The surface this nanobody covers on its target, an ArsR family transcriptional regulator, is formed by two helical stretches and the loops beside them. One stretch is rich in arginine and serine, while the other offers a glutamate, a glutamine and a leucine.

The target sequence is: MGTEAVADLDLALRALADGNRRSILRSIRSDPQPVGAIAEQLGLSQQTTSHHLGVLRKAGLVTGTREGTRHLFAVDTDGLAAVRSYLDGFWPGKLADLKTAIESNEARDHG

The starting nanobody is: EVQLVESGGGVVQPGGSLRLSCVASRISLSLGAVAWYRQTPGNQRDWLATINIRGGTAYADSVKGRFTVSRDNAKNTVYLQMNSLRPEDTALYYCRDFEYDYWGQGTLVTVSS

Here is the predicted structure of the unmutated complex.
Amino acid sequence: MGTEAVADLDLALRALADGNRRSILRSIRSDPQPVGAIAEQLGLSQQTTSHHLGVLRKAGLVTGTREGTRHLFAVDTDGLAAVRSYLDGFWPGKLADLKTAIESNEARDHG
Amino acid sequence: EVQLVESGGGVVQPGGSLRLSCVASRISLSLGAVAWYRQTPGNQRDWLATINIRGGTAYADSVKGRFTVSRDNAKNTVYLQMNSLRPEDTALYYCRDFEYDYWGQGTLVTVSS
Repeated sequence: MGTEAVADLDLALRALADGNRRSILRSIRSDPQPVGAIAEQLGLSQQTTSHHLGVLRKAGLVTGTREGTRHLFAVDTDGLAAVRSYLDGFWPGKLADLKTAIESNEARDHG
Repeated sequence: EVQLVESGGGVVQPGGSLRLSCVASRISLSLGAVAWYRQTPGNQRDWLATINIRGGTAYADSVKGRFTVSRDNAKNTVYLQMNSLRPEDTALYYCRDFEYDYWGQGTLVTVSS
């Protein structure tokens, strides 16, 4: 039952409803990046980008790590898995069973 | 199939200009940020310029003042106007759409005398 993900699902769906926040997730999909690089690549101010990263972090969709003096942001695939699990519940049978098993291991990197 | 196709690359002398185009099929380039990158052999792609959803632009320091990104929604096309080209601008140039996270195949720019 994903009890730990139920309260986060609403936040995740609201966070994903913004085009800039989706672009942020795309910009860090393959590699973690600092706020300045994200902001530049998306044509946003650092302040706006930091705000969106905060919303994404509160929704469980990004995580921050330190690498030397830099604070890097990366996609939190566990948070995205909650959204995918909710959606998978609309397709009973083989989709839910097979997709859940595969995506808990590897398939989430392929989309 | 969704495709981004870059064009407009070629050989140009230092100080010259080129305009690159990125044309999308089956998706609208107006729904997300679109950016230009370049890559030299053995290196990662370097970000150069972005035009965001609202038309705001940003540029890497190495190209600021020389390159201009623009969008023509009627043609579903994003452009990179490159002026005052230098030999170090020689690279394969890619466009990237952030809404659907697609990349083009690249167009080659060579700056040499």

Residues are numbered sequentially along each chain, without an antibody numbering scheme. All structures and binding effects here are computed, and however believable, none has been measured. Each variant is built on the running best and compared with it, beginning with the starting design.

The first variant makes two mutations in the binder's CDR3, R96T and F98N. Arg96 hydrogen-bonds to the backbone of target Arg26, and Phe98 rests against target Ser23, Arg26, Ser27 and Leu42. The pair is predicted to be damaging, and no reliable pose emerges. Both replacements are shorter and may leave the interface underfilled.

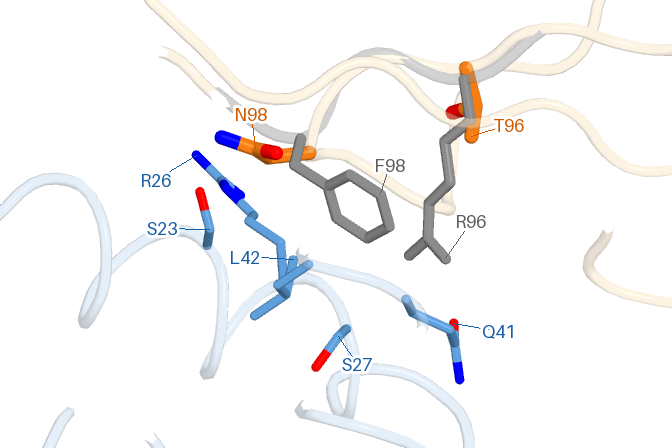
F98N and R96T laid onto the earlier pose near Ser23, Arg26 and Leu42, with old side chains gray, new ones orange and target residues blue. Only one of the repeated predictions is pictured each time, with dashes for its possible hydrogen bonds; the description keeps to bonds found in a majority of the models.

Next, T50L in CDR2 accompanies F98Q, another replacement of that ring. Thr50 lies against target Gln41 and Leu42 and hydrogen-bonds to the Gln41 backbone. The variant comes out behind in the prediction. Its placement is uncertain, and the blame cannot be divided between the two mutations.

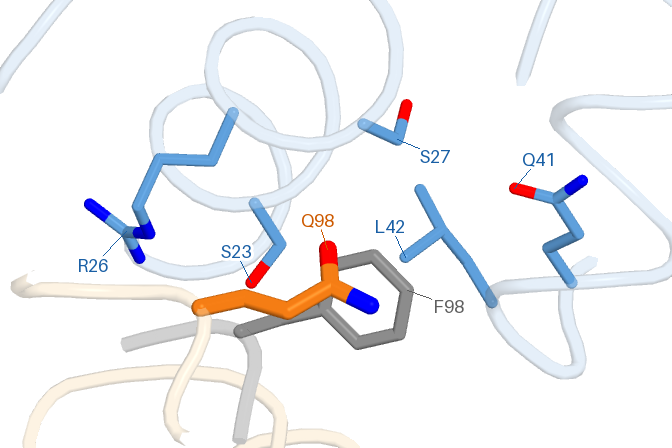
F98Q beside target Ser23, Arg26 and Leu42.

R96L, taken alone, replaces the arginine that reaches the backbone of target Arg26. This is expected to hurt. There is no dependable pose, perhaps because leucine's side chain cannot supply the hydrogen bond.

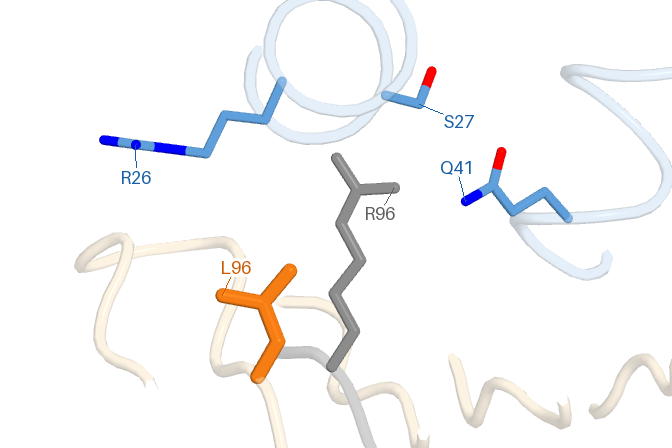
R96L near target Arg26, Ser27 and Gln41.

T50K replaces the threonine against target Gln41, while D101Y removes a CDR3 aspartate that touches target Arg26 and forms a salt bridge with Arg29. The modelled interface deteriorates, leaving the binder's position unclear. Both mutations add bulk and make the binder more positive, which may suit an arginine-rich target poorly.

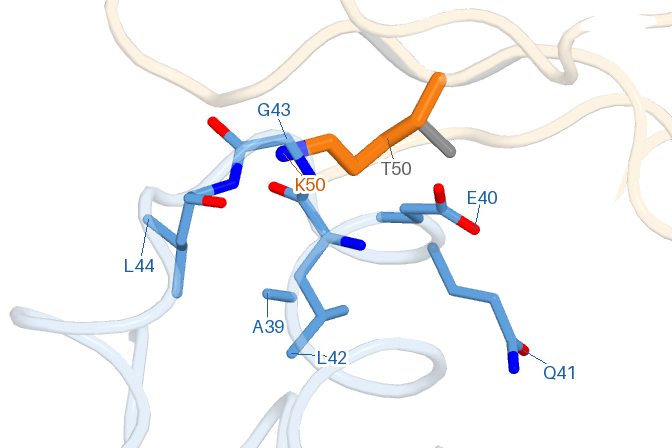
T50K laid onto the earlier pose near target Glu40, Gln41 and Leu42.

T50L by itself exchanges the hydroxyl-bearing side chain beside target Gln41 for a larger, nonpolar one. The prediction puts it behind, again without a trustworthy pose. The starting design may depend on threonine's hydrogen bond or its compact shape.

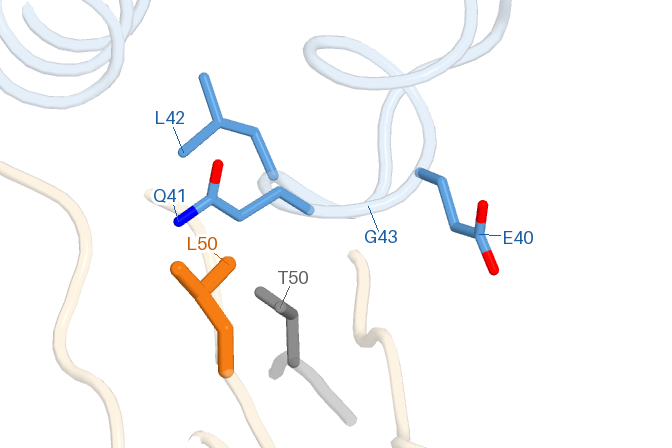
T50L next to target Gln41 and Leu42.

F98Y adds a hydroxyl to the ring lying among target Ser23, Arg26, Ser27 and Leu42. It is predicted to be advantageous and joins the running best. Tyr98 keeps that packing, hydrogen-bonds to target Gln41 and bonds to Arg26 through its own backbone, while binder Asn52 gains a bond to the Leu42 backbone. Tyrosine probably suits a site that combines a surface for packing with a polar rim.

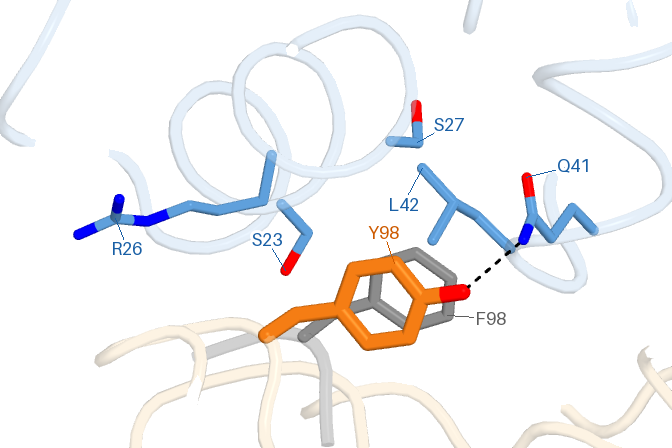
F98Y among target Ser23, Arg26, Gln41 and Leu42.

Y98F, removing the hydroxyl near target Gln41, is now paired with D101G, removing the partner of Arg29. The prediction is about level, so the running best stays. The salt bridge and the hydrogen bonds gained with tyrosine disappear, but binder Ala33 meets target Leu42 and the binder's Tyr100 backbone bonds to Arg26, which may compensate.

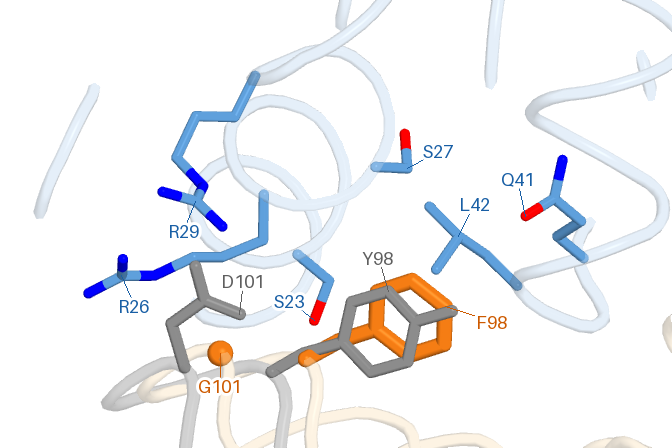
Y98F and D101G with target Arg26, Arg29, Gln41 and Leu42.

With Tyr98 in place, T50L again replaces the threonine touching target Gln41 and Leu42. It is predicted to be tolerated, but is not kept. Leucine contacts only Leu42, and the binder's framework loses the Tyr37 bond to Gln41 and the Trp47 contact with Glu40, while its Ala58 meets Gln41. Tyr98 may steady the interface enough to absorb a mutation the starting design could not.

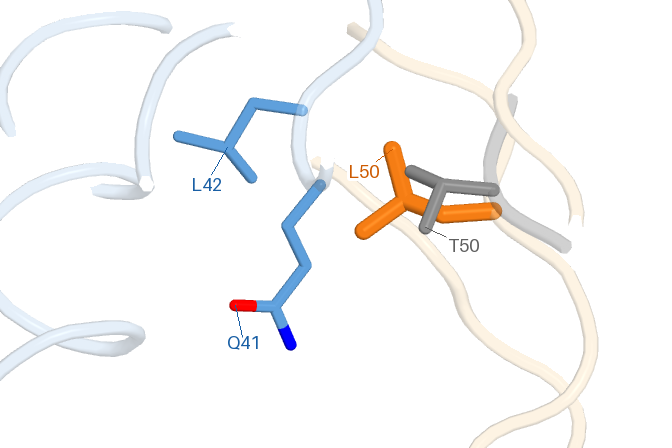
T50L beside target Gln41 and Leu42.

A58S alters a CDR2 alanine that only grazes target Glu40 and Gly43. The modelled interface improves, and the serine is carried forward. It hydrogen-bonds to the Glu40 backbone, plausibly because carbonyls near a helix end are available to a small donor.

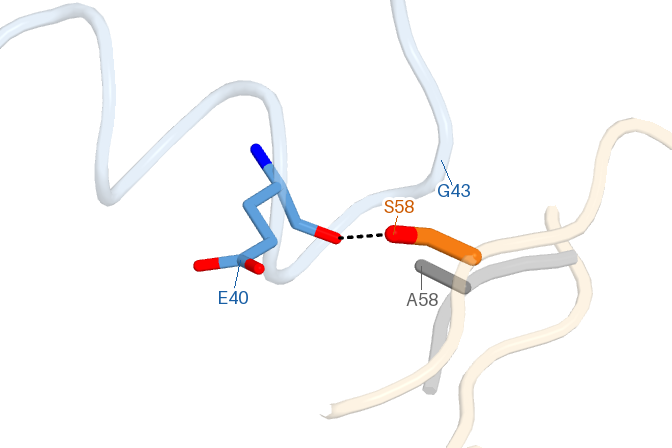
A58S near target Glu40 and Gly43.

In CDR1, G32S adds a side chain where glycine just brushes target Ser23. The variant comes out behind in the prediction. Serine finds no lasting partner, the binder's Ala33 backbone loses its bond to Ser23, and its Ile53 leaves target Asn20. The loop may need glycine's small size or backbone freedom.

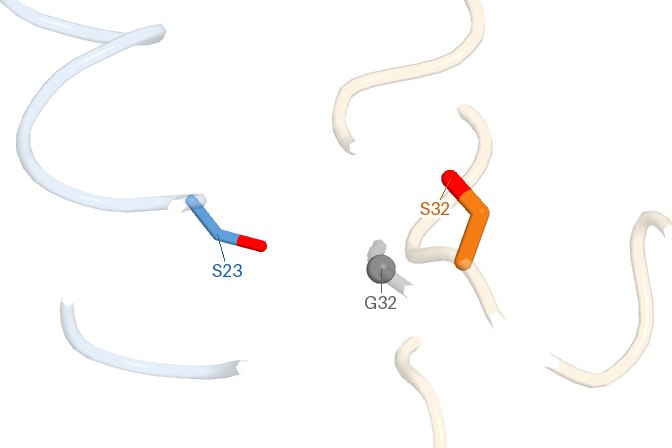
G32S next to target Ser23.

R54D reverses the charge of a CDR2 residue that forms a salt bridge with target Asp18. The mutation is expected to help and enters the running best. Asp54 hydrogen-bonds to target Asn20 instead. An exposed salt bridge can be worth little, and a short acidic residue may better suit the start of this positively charged helix.

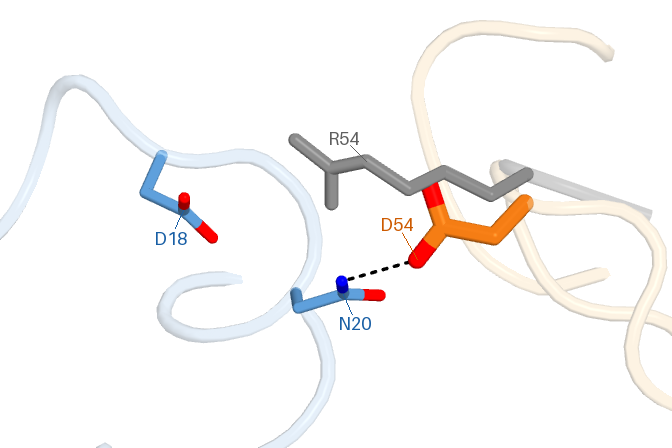
R54D with target Asp18 and Asn20.

I53V trims a CDR2 side chain resting on target Gly19 and Asn20, while Y100W enlarges a CDR3 ring that scarcely reaches Arg26. Together they come out ahead in the prediction, and both are kept. Val53 touches only Gly19, and Trp100 remains peripheral. The binder's Leu31 backbone gains a bond to target Arg22, while its Arg96 loses the bond to Arg26. The loops may settle differently, but neither mutation can be credited separately.

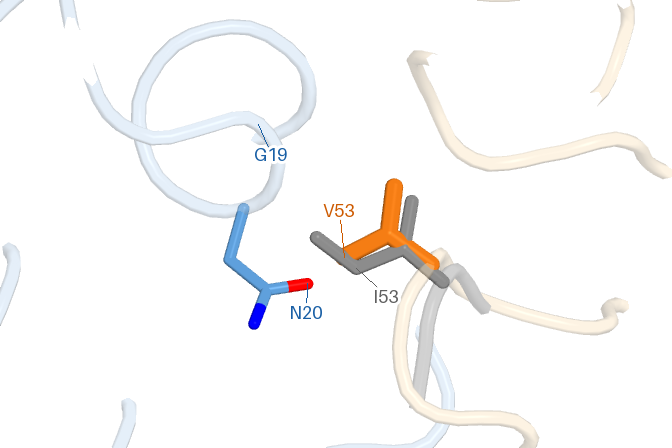
I53V against target Gly19 and Asn20.

Y98F alone tests the hydroxyl of a ring that now both packs against and hydrogen-bonds to target Gln41. The modelled interface is about as good as before, and Tyr98 stays. Phenylalanine loses that bond but retains all the packing and the backbone bond to Arg26. At this stage the ring seems to matter more than its hydroxyl.

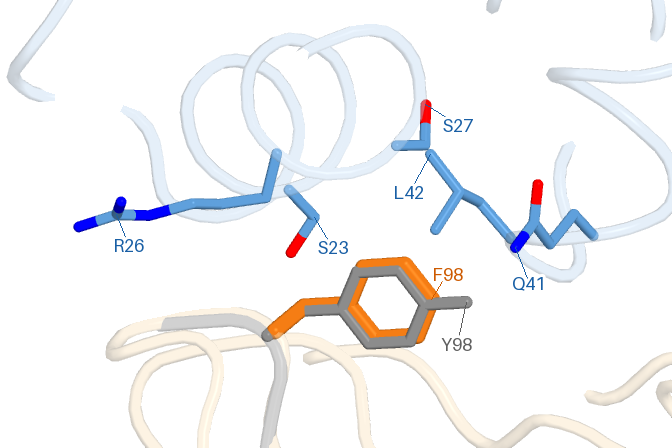
Y98F among target Ser23, Arg26, Gln41 and Leu42.

D54R replaces the aspartate bonded to target Asn20, and E99F replaces a CDR3 glutamate that lies along Arg22, forms a salt bridge with it and bonds to Arg26 through its backbone. The combination is predicted to be severely damaging. Arg54 hardly reaches Asn20, Phe99 keeps the packing and backbone bond without the salt bridge, and binder Tyr98 stops packing against Gln41. Losing two negative charges and adding a positive one likely works against this basic surface.

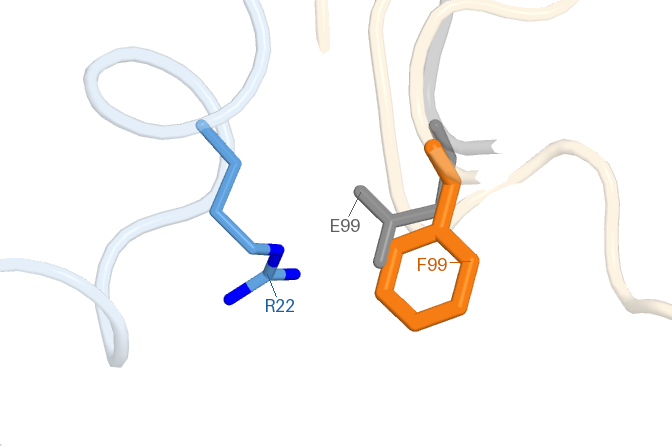
E99F alongside target Arg22.

D101G on its own removes the salt bridge to target Arg29. The prediction shows little change, and Asp101 is retained. Glycine makes only a glancing contact with Arg26, suggesting that the bridge is dispensable.

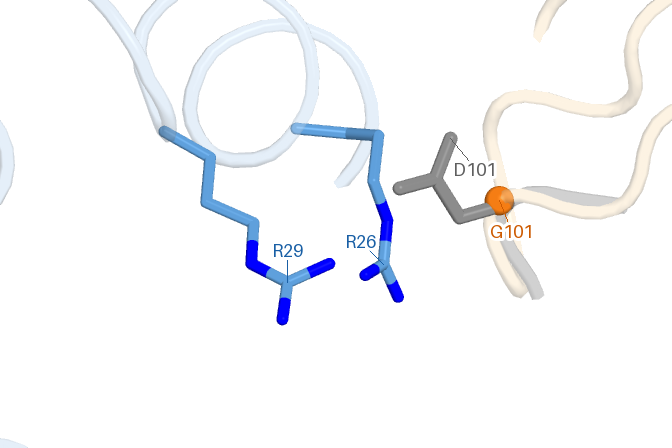
D101G near target Arg26 and Arg29.

D101H puts an imidazole ring in place of the same aspartate opposite target Arg29. The modelled interface deteriorates sharply, even though histidine hydrogen-bonds to Arg29. Since glycine is tolerated, lost charge alone is an unlikely explanation. The ring may fit poorly, though the contacts do not show why.

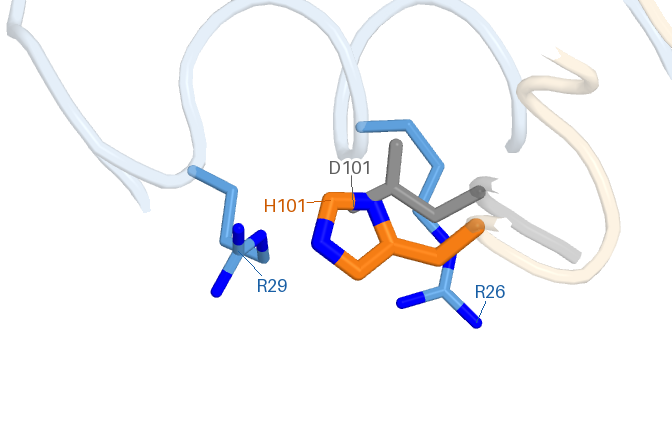
D101H near target Arg26 and Arg29.

E99G strips away the side chain that lies along target Arg22 and pairs with its charge. This is expected to hurt. Only a faint contact with Arg26 remains, so the cost could come from lost charge, packing or backbone bonding.

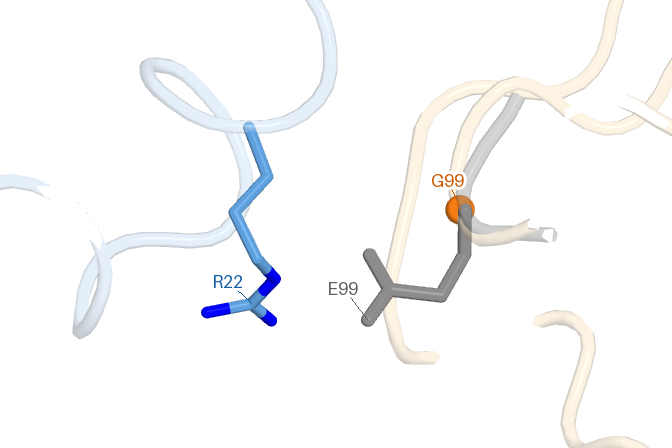
E99G opposite target Arg22.

E99L gives the same Arg22 partner a nonpolar side chain of similar size. It comes out behind in the prediction. Leucine preserves the packing and the backbone bond to Arg26, which points to the salt bridge as glutamate's important contribution.

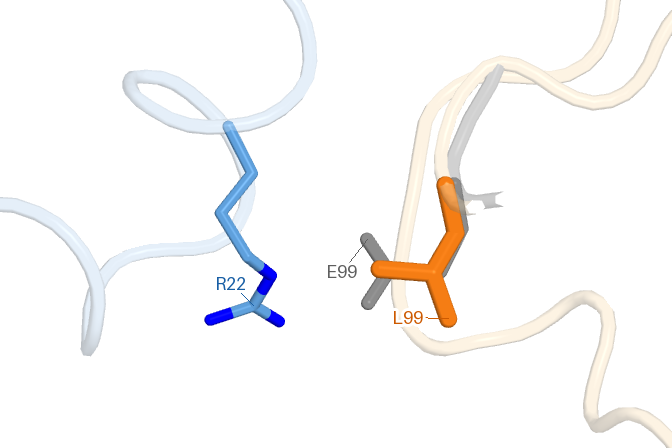
E99L alongside target Arg22.

G32P places a rigid residue at the CDR1 glycine that skims target Ser23. The mutation is predicted to be damaging. Proline makes no stable contact, and although binder Arg96 regains its bond to Arg26, the Leu31 and Ala33 backbones lose theirs to target Arg22 and Ser23. As with serine, the likely cause is a disturbed loop shape.

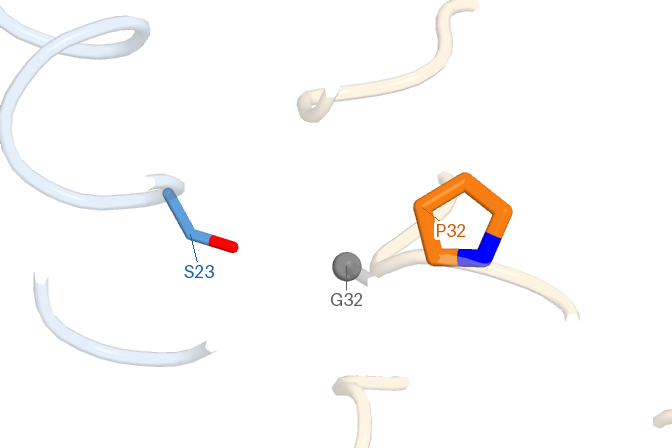
G32P next to target Ser23.

The overall best design carries I53V, R54D, A58S, F98Y and Y100W. It comes out far ahead of the start in the prediction, with a confidently modelled interface.

Its sequence is: EVQLVESGGGVVQPGGSLRLSCVASRISLSLGAVAWYRQTPGNQRDWLATINVDGGTSYADSVKGRFTVSRDNAKNTVYLQMNSLRPEDTALYYCRDYEWDYWGQGTLVTVSS

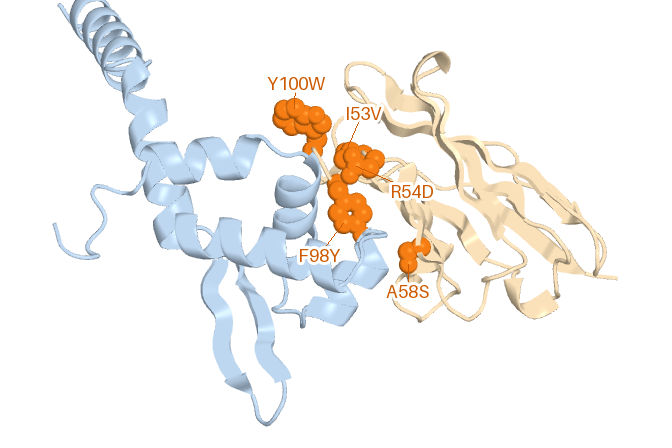
The final complex, with the target pale blue, the binder pale orange and side chains that differ from the start as orange spheres.

For this target, the predictions favor an aromatic ring at binder position 98, lying across target Ser23, Arg26, Ser27, Gln41 and Leu42. Tyrosine helps early, and phenylalanine matches it later. They also favor acidic residues facing the arginine-rich helix: Glu99 for target Arg22 and Asp54 for Asn20. Around target Glu40 to Gly43, the preferred design uses the small polar side chains of Thr50, Asn52 and Ser58, supported by framework Tyr37 and Trp47. Val53 and Trp100 are supported only as a pair.

The predictions also favor keeping Gly32, which appears to let its neighbors' backbones bond to the target. They argue against uncharged residues at 99, arginine at 54 and histidine at 101, where aspartate or glycine will do. Leucine at 96 is unfavorable in the starting design, and leucine at 50 is at best neutral.